The target is an Immunity protein 30 domain-containing protein from Bacteroidales.

Target sequence: MNTNEIISKINNANLQSQEDLQKVESDLIIQDNTLIEPLFKLLERFPFFNFGNPGNIVRYLERFANEVYVPLLYDSVRREPTEYNVWMVNRYLNTLDNTEKAEGIMILEEALQKDIDEGVKEWINDFLEEQKDE

Starting antibody Fv, numbered sequentially along each chain: VH: QVQLVQSGAEVKKPGSSVKVSCKASGGSLSYYVISWVRQAPGQGLEWMGGIFPITGTTNYAQKFQGRVTITADESTSTAYMELSSLRSEDTAVYYCARSRRFGVGGLDDLNVWGQGTLVTVSS VL: AIRMTQSPSSVSASVGDRVTITCRASQGIDYQLAWYQQKPGRAPKLLISTTDYLKSGVPSRFSGGGSGRGFTLTISSLQLEDFATYYCQQDYSTPYTFGQGTKVEIK

Here is the predicted structure of the unmutated complex.
């Protein structure tokens, strides 16, 4: 109910089952900008967890205005590239004209240079190929 | 750009088996689910099953359980689908397709398809 | 297994028309619904993932919507190249079933 209590629940969540995820998701009723960064950090803490396709966490984050959402998404990828946050960058790139994609492409290219999971690297390369103007 | 290249058309007699190959080029099968989908002449698409090559985990549609075997060879980036005890109603184009996987149970959509392999079952 | 039912089975329309195809699931599938386009003799092509997410290179005249059990694909202004058969598919639980297809014919 209280935003600070929701943030605390997100920050302390230990996801071991889909039931654990549902408890976090049940608190995501009101659009509140202060929840954005805690939720990105949740995705970063559990990089191999099934949040859905794309799931309620991703859909909640994607409802925020791009002026707020996109910078925090890019910060998330810079901190810790994961299956979900690199996919969210590609989802965003798909909404842009080719002339607007440079920053998102650079974010993905920078992520490739990090010591990251091989599966995440393969997805980033796949996304970069998808974004080539063909 | 990743491509899935399938083996050529086959003509089979009832009661025999067919094994269709699907080779990835310009990309990998690792960290992706490889699905097999068939389409009988003039009919819709039918999902048969899939494999996650890293773990070897397979799922089959109940209709094909016991007759279909899906395998993958990561060293050659090739997936295989074998269908046994063929009948005339198994005449179809067989497609392989690749999708992303999220965690243990998640599946993304089939965004890369092979060209299809026509299997004709006739006596 | 989850049944996916498309309607209509076929539609005849003119260039410039709005075409809407519906897909219903026999149980709730959240947003886990994709749309494919297939032209004769070719493999299906993914158009939309997760209900409403256009894939790269798909024209903006295509849009998707819905949730739970009811979903739509809309072509806002039909073009000659849109003549094809369209399929929905759920990826909520195995077997990942397709709808029976909707054939869009240009008058």
């Amino acid at each position: 109910m209280n935003t600070n209590e929701i943030i605390s629940k997100i920050n302390n969540a230990n996801l071991q089952s889909q039931e654990d995820l549902q408890k976090v998701e049940s608190d995501l009723i009101i659009q509140d900008n202060t929840l954005i960064e805690p939720l990105f950090k949740l995705l970063e803490r559990f990089p191999f967890f099934n949040f859905g396709n794309p799931g309620n966490i991703v859909r909640y984050l994607e409802r925020f205005a791009n002026e707020v959402y996109v910078p925090l998404l890019y910060d998330s990828v810079r901190r810790e590239p994961t299956e979900y946050n690199v996919w969210m960058v590609n989802r965003y790139l798909n909404t842009l004209d080719n002339t607007e994609k440079a920053e998102g492409i650079m974010i993905l290219e920078e992520a490739l240079q990090k010591d990251i999971d091989e599966g995440v690297k393969e997805w980033i390369n796949d996304f970069l190929e998808e974004q080539k103007d063909e | 750009q990743v491509q899935l290249v399938q083996s050529g058309a086959e003509v089979k007699k009832p009661g025999s088996s067919v094994k269709v190959s699907c080779k990835a080029s310009g990309g990998s099968l690792s960290y992706y689910v490889i699905s097999w989908v068939r389409q009988a002449p003039g009919q819709g698409l039918e999902w048969m099953g899939g494999i996650f090559p890293i773990t070897g985990t397979t799922n089959y549609a109940q209709k094909f359980q016991g007759r279909v075997t899906i395998t993958a060879d990561e060293s050659t980036s090739t997936a295989y689908m074998e269908l046994s005890s063929l009948r005339s109603e198994d005449t179809a184009v067989y497609y392989c397709a690749r999708s992303r996987r999220f965690g243990v149970g998640g599946l993304d959509d089939l965004n890369v398809w092979g060209q299809g392999t026509l299997v004709t079952v006739s006596s | 297994a989850i049944r996916m039912t498309q309607s209509p089975s076929s539609v005849s329309a003119s260039v410039g028309d709005r075409v809407t195809i519906t897909c219903r699931a026999s149980q709730g599938i959240d947003y886990q619904l994709a749309w494919y386009q297939q032209k004769p003799g070719r493999a299906p092509k993914l158009l939309i993932s997760t209900t409403d997410y256009l894939k790269s290179g798909v024209p903006s005249r295509f849009s998707g919507g819905g949730s739970g059990r009811g979903f739509t694909l809309t072509i806002s202004s039909l073009q000659l190249e849109d003549f094809a058969t369209y399929y929905c598919q759920q990826d909520y639980s195995t077997p990942y079933t397709f709808g029976q297809g909707t054939k869009v014919e240009i008058k």

Every structure and effect described here comes from a model's prediction, not from measurement.

Trial 1 swapped heavy Arg100 to Tyr, heavy Arg101 to Asp and light Tyr31 to Gln. Computed binding fell sharply, and the antibody could not be placed reliably. Heavy Arg100 had formed salt bridges with target Asp126 and Glu130, so a more negative loop may have suited this acidic surface poorly. The starting antibody remained the working design.

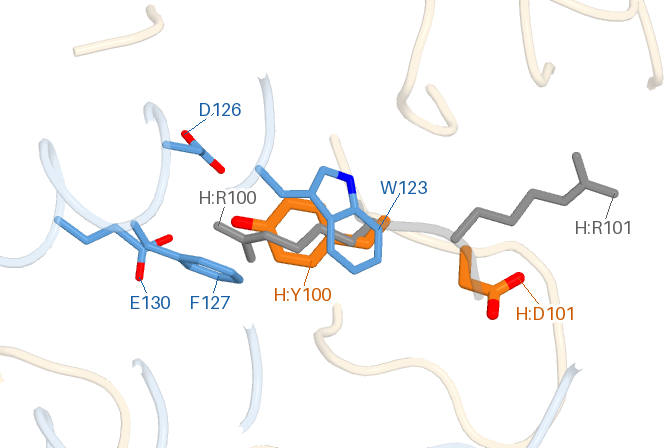
Heavy Arg100 to Tyr and Arg101 to Asp, overlaid on the earlier pose, with old side chains gray, new ones orange and target Trp123, Asp126, Phe127 and Glu130 blue. These views use one predicted model apiece and draw its polar contacts as dashes; some don't hold up in repeat predictions, and the text doesn't count them.

Trial 2 changed heavy Arg100 to Tyr, Phe102 to Leu and Val104 to Arg, all in CDR-H3, and was predicted to stabilize the complex. Heavy Tyr100 gave up the salt bridges but still lay against target Trp123 and Phe127 and hydrogen-bonded to Asp126. Heavy Leu102 kept the contacts with target Tyr84, Trp87 and Trp123 and added Asn53. Where valine had made no lasting contact, heavy Arg104 met target Phe48 and paired with Glu83 and Asp117, plausibly offsetting the lost bridges. All three swaps entered the working design.

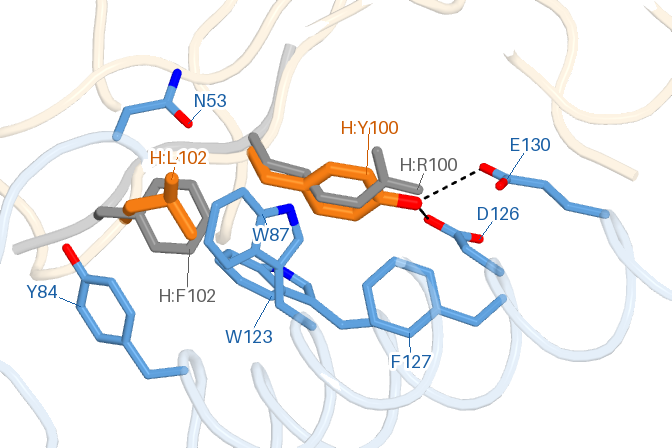
Heavy Phe102 to Leu and Arg100 to Tyr, with target Tyr84, Trp87, Trp123 and Asp126.

Trial 3 took heavy Arg98 to Leu and Tyr100 to Asn. Computed binding dropped steeply, leaving no trustworthy placement. The swaps removed both the charge that paired with target Asp126 and the ring against Trp123 and Phe127, and either loss could have mattered.

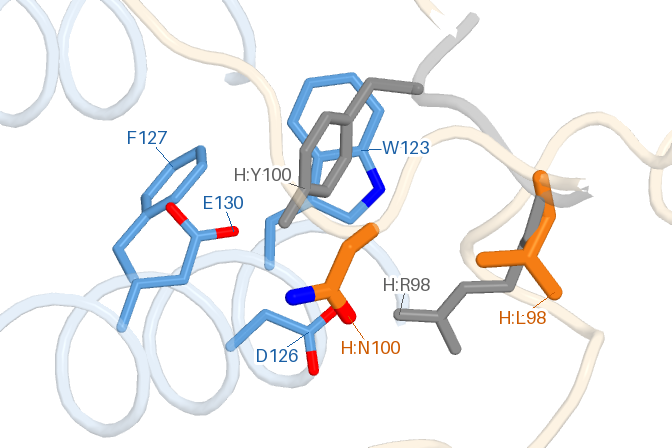
Heavy Tyr100 to Asn and Arg98 to Leu, overlaid on the earlier pose beside target Trp123, Asp126 and Phe127.

Trial 4 combined heavy Tyr100 to His and Arg101 to Pro with light Asp30 to Glu and Asp91 to Phe. Computed binding rose sharply. Heavy His100 preserved the tyrosine's contacts, while heavy Pro101 settled against target Trp123, which arginine had only grazed. Heavy Tyr32 gained a hydrogen bond to the backbone of target Glu122. Neither new light residue made steady contact, and light position 91 lost its bond to target Asn53. Proline may have helped by stiffening the loop, but was not tested alone. All four swaps were kept.

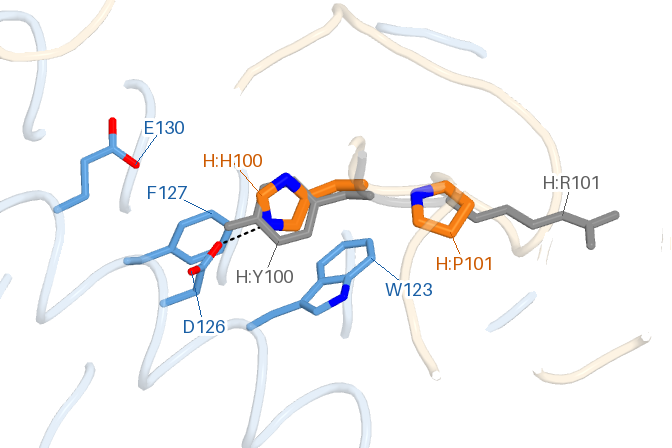
Heavy Tyr100 to His and Arg101 to Pro, with target Trp123, Asp126 and Phe127.

Trial 5, light Tyr31 to Asn and Thr50 to Asn, was predicted to destabilize the complex greatly. Light position 31 lost touch with target Arg59. Light Asn50 still met target Pro54, but lacked threonine's contact with Asn53 and hydrogen bond to Arg91.

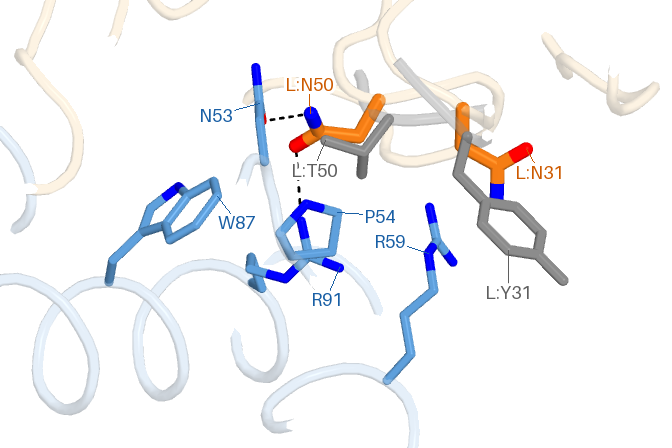
Light Thr50 to Asn and Tyr31 to Asn, with target Asn53, Pro54, Arg59 and Arg91.

Trial 6 swapped heavy Leu110 to Phe and left computed binding about level. Neither side chain engaged the target steadily, and the working design kept leucine.

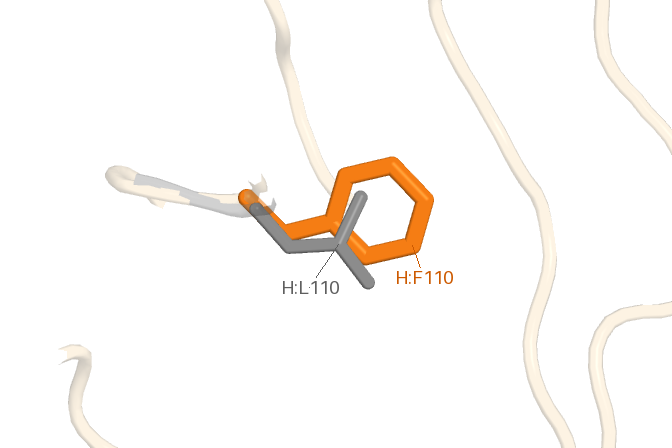
Heavy Leu110 to Phe, with no target residue near enough to draw.

Trial 7 changed heavy Tyr32 to His, heavy Gly103 to Leu and light Leu54 to Glu. Computed binding went far down. Heavy Leu103 reached target Glu83 and Gly119, and light Glu54 made a backbone hydrogen bond to target Asn94. However, the antibody shifted, and heavy His100 lost target Asp126 and Phe127. A side chain in place of glycine may have crowded the loop.

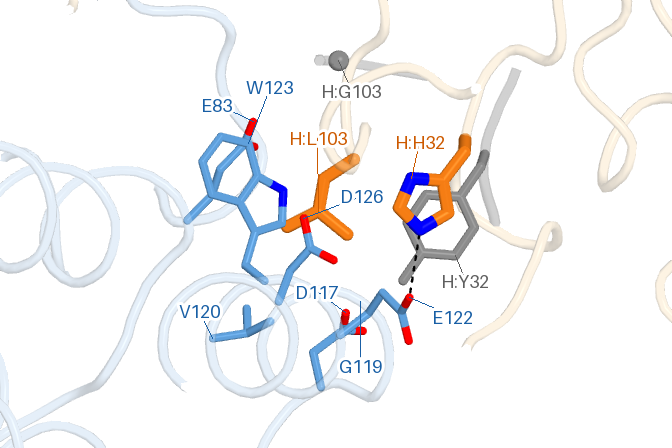
Heavy Gly103 to Leu and Tyr32 to His, with the old binder overlaid on the new pose near target Glu83, Gly119 and Glu122.

In trial 8, heavy Tyr32 to Gln and Gly106 to Asn were predicted to destabilize the complex severely. Heavy Asn106 gained a hydrogen bond to target Asn50, but heavy positions 31, 32 and 101 all lost interactions with target Trp123. The tyrosine ring may have supported that whole cluster.

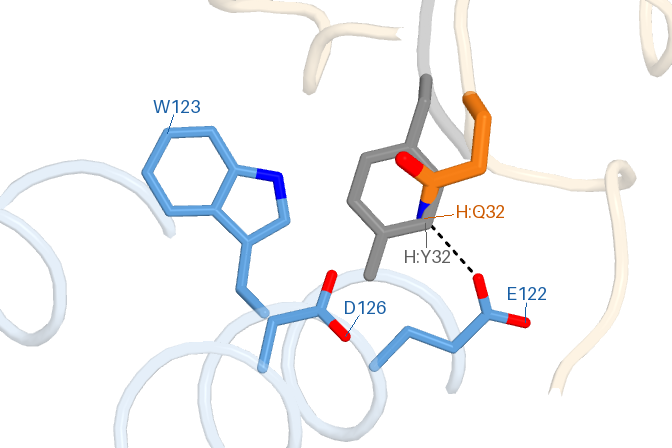
Heavy Tyr32 to Gln, with target Glu122, Trp123 and Asp126.

Trial 9 swapped heavy Tyr31 to Phe, His100 to Trp and Pro101 to Val, plus light Tyr31 to Lys. Computed binding plunged, and the binding geometry became uncertain. All three heavy positions had engaged target Trp123, and the lysine may have been repelled by target Arg59.

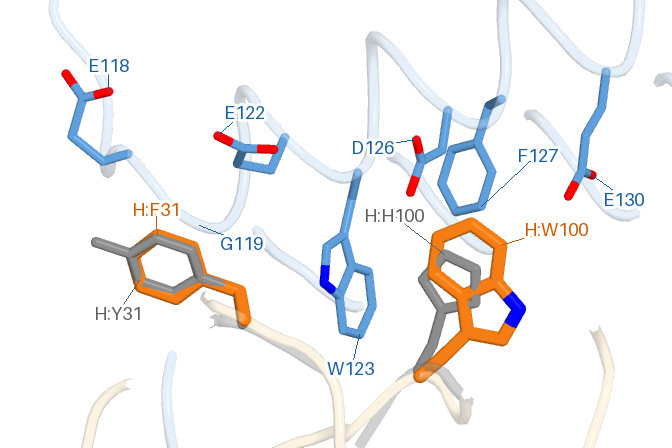
Heavy Tyr31 to Phe and His100 to Trp, with target Glu118, Glu122, Trp123 and Phe127.

Trial 10 joined heavy Arg98 to Trp and Leu102 to Phe with light Tyr53 to His and Leu54 to Phe. The set was predicted to destabilize the complex greatly, and no dependable arrangement emerged. The starting antibody had accommodated heavy Phe102, so likelier causes were removing the salt bridge to target Asp126 or disturbing light Tyr53's contacts with target Glu62 and Arg91.

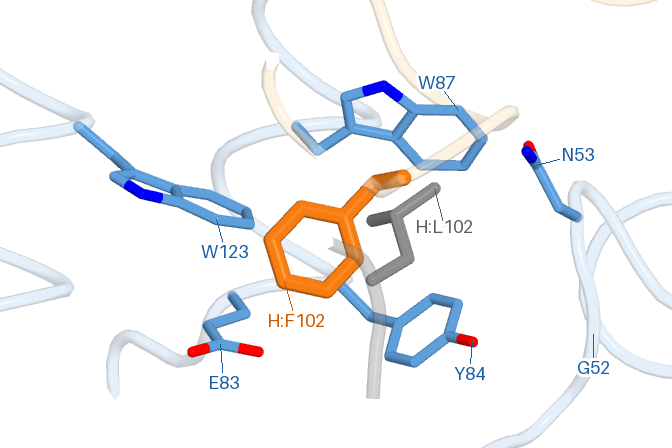
Heavy Leu102 to Phe, overlaid on the earlier pose among target Tyr84, Trp87 and Trp123.

Trial 11 changed only light Thr50 to Phe, in CDR-L2, and computed binding went down. The ring added contact with target Trp87 but had no hydroxyl to bond with Arg91, and light Tyr53 lost its bond to target Glu62. These polar links seem to have been worth more than extra hydrophobic surface.

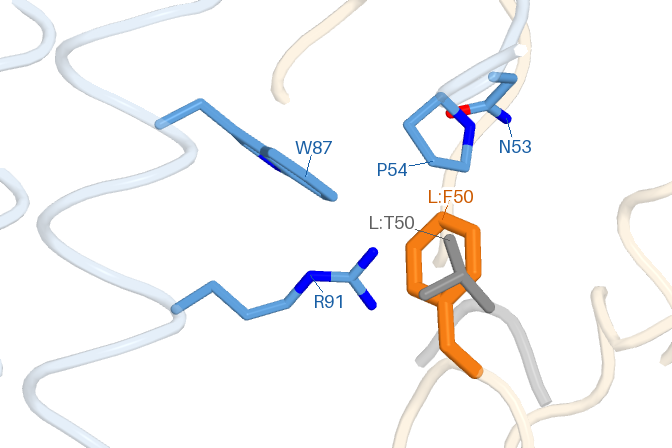
Light Thr50 to Phe, with target Asn53, Pro54, Trp87 and Arg91.

Trial 12 took heavy Gly103 to Phe, heavy Asp108 to Arg and light Leu54 to Trp. Computed binding fell a long way. Heavy Phe103 met target Asn50 and the light chain gained bonds to target Asn94, but hydrogen bonds to target Trp87, Trp123 and Glu62 disappeared. Bulk at heavy position 103 was again a possible cause, though light Leu54 had also changed both times.

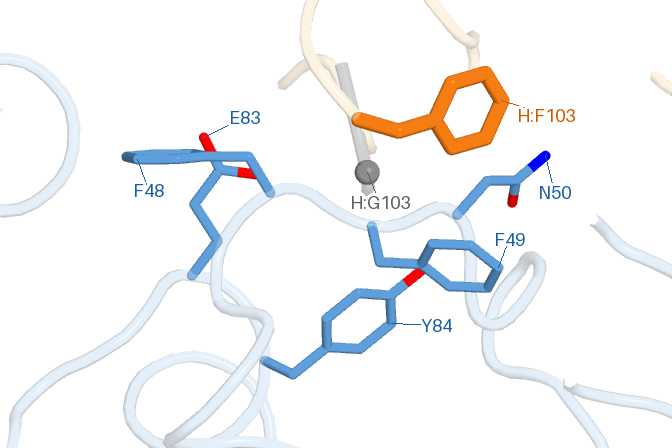
Heavy Gly103 to Phe, with target Phe48, Phe49, Asn50, Glu83 and Tyr84.

Trial 13 combined heavy Tyr32 to Arg and Asp108 to Ser with light Gln32 to Leu and Tyr53 to His. It was predicted to destabilize the complex strongly. The old residues had engaged target Glu122, Trp123, Trp87, Asn53, Glu62 and Arg91, but without a reliable new structure the damage could not be traced.

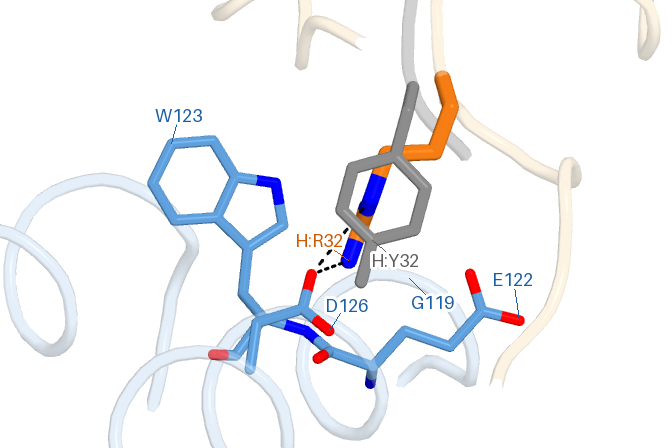
Heavy Tyr32 to Arg, with target Gly119, Glu122, Trp123 and Asp126.

Trial 14 swapped heavy Ser30 to Thr in CDR-H1, and computed binding went up. The contacts did not explain why: neither residue touched the target consistently, and heavy Tyr32 lost its bond to target Glu122. Threonine joined the working design.

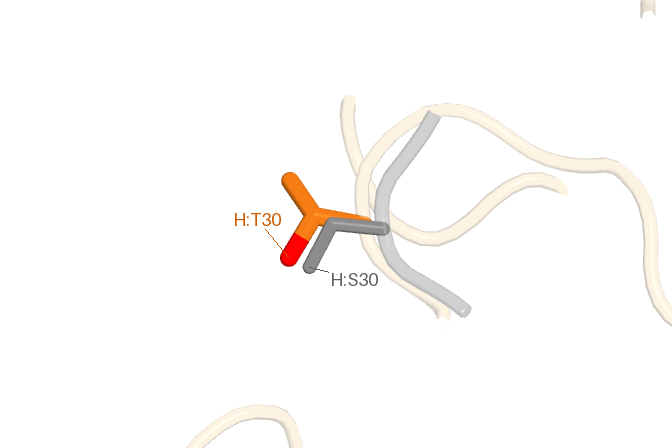
Heavy Ser30 to Thr, with no target residue within drawing range.

Trial 15, heavy Leu102 to Ala with light Ser56 to Gly, sent computed binding sharply down. Alanine retained target Asn53 but lost Glu83, Tyr84, Trp87 and Trp123, probably leaving the aromatic pocket underfilled. Light position 56 also lost its hydrogen bond to the backbone of target Glu130.

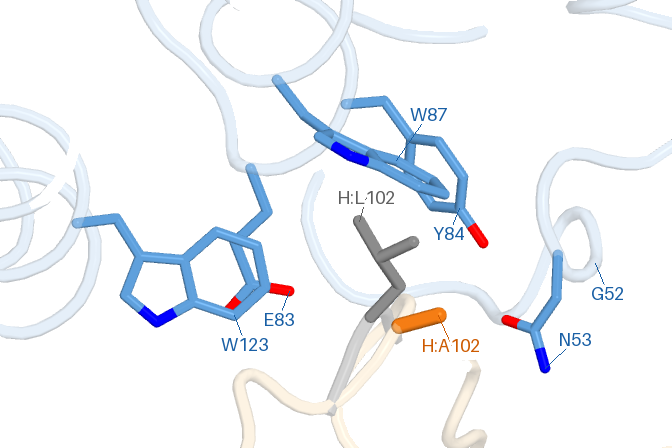
Heavy Leu102 to Ala, with target Asn53, Tyr84, Trp87 and Trp123.

Trial 16 changed heavy His100 to Tyr and Asp108 to Ser, and was predicted to stabilize the complex. Tyrosine kept histidine's contacts, lay against target Asp126 and added a hydrogen bond to Glu130. Serine gave up a bond to target Asn53, while light Gln32 gained one to that residue's backbone. Tyrosine's longer reach or the removal of a negative charge may have helped, and both swaps were kept.

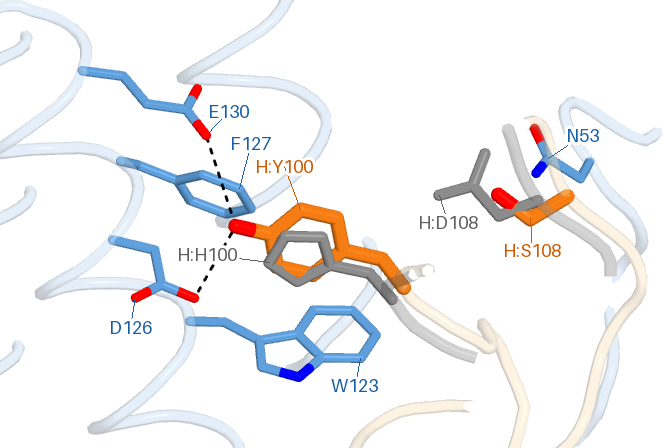
Heavy His100 to Tyr and Asp108 to Ser, with target Asn53, Trp123, Asp126 and Glu130.

This was the best design overall, with computed binding far above the start. It carried heavy Thr30, Tyr100, Pro101, Leu102, Arg104 and Ser108, and light Glu30 and Phe91.

Final sequence: VH: QVQLVQSGAEVKKPGSSVKVSCKASGGSLTYYVISWVRQAPGQGLEWMGGIFPITGTTNYAQKFQGRVTITADESTSTAYMELSSLRSEDTAVYYCARSYPLGRGGLSDLNVWGQGTLVTVSS VL: AIRMTQSPSSVSASVGDRVTITCRASQGIEYQLAWYQQKPGRAPKLLISTTDYLKSGVPSRFSGGGSGRGFTLTISSLQLEDFATYYCQQFYSTPYTFGQGTKVEIK

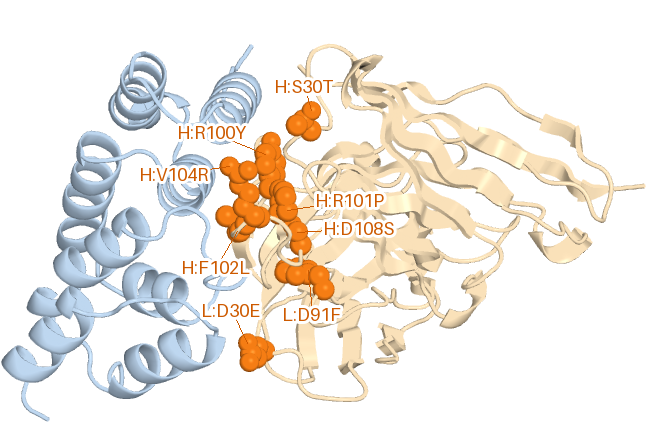
The final complex, with the target pale blue, the antibody pale orange and side chains that differ from the start as orange spheres.

The predictions favored a heavy chain that covered the target's aromatic residues and complemented the acids around them. Along the target helix bearing Trp123 and Asp126, that meant tyrosines at heavy 31 and 32, a positive charge at heavy 98, a hydrogen-bonding Tyr or His at heavy 100 and proline at heavy 101. Hydrophobic heavy Leu102 sat among target Tyr84, Trp87 and Trp123, while heavy Arg104 paired with target Glu83 and Asp117. On the light chain, hydroxyl-bearing Tyr31, Thr50, Tyr53 and Ser56 bonded to target Arg59, Arg91, Glu62 and the Glu130 backbone, respectively.

The predictions disfavored a bulky nonpolar ring at light 50. With less certainty, because the swaps came in groups, they also disfavored removing heavy Arg98, shrinking heavy Leu102, enlarging heavy Gly103, or replacing heavy Tyr32, light Tyr31 or light Tyr53.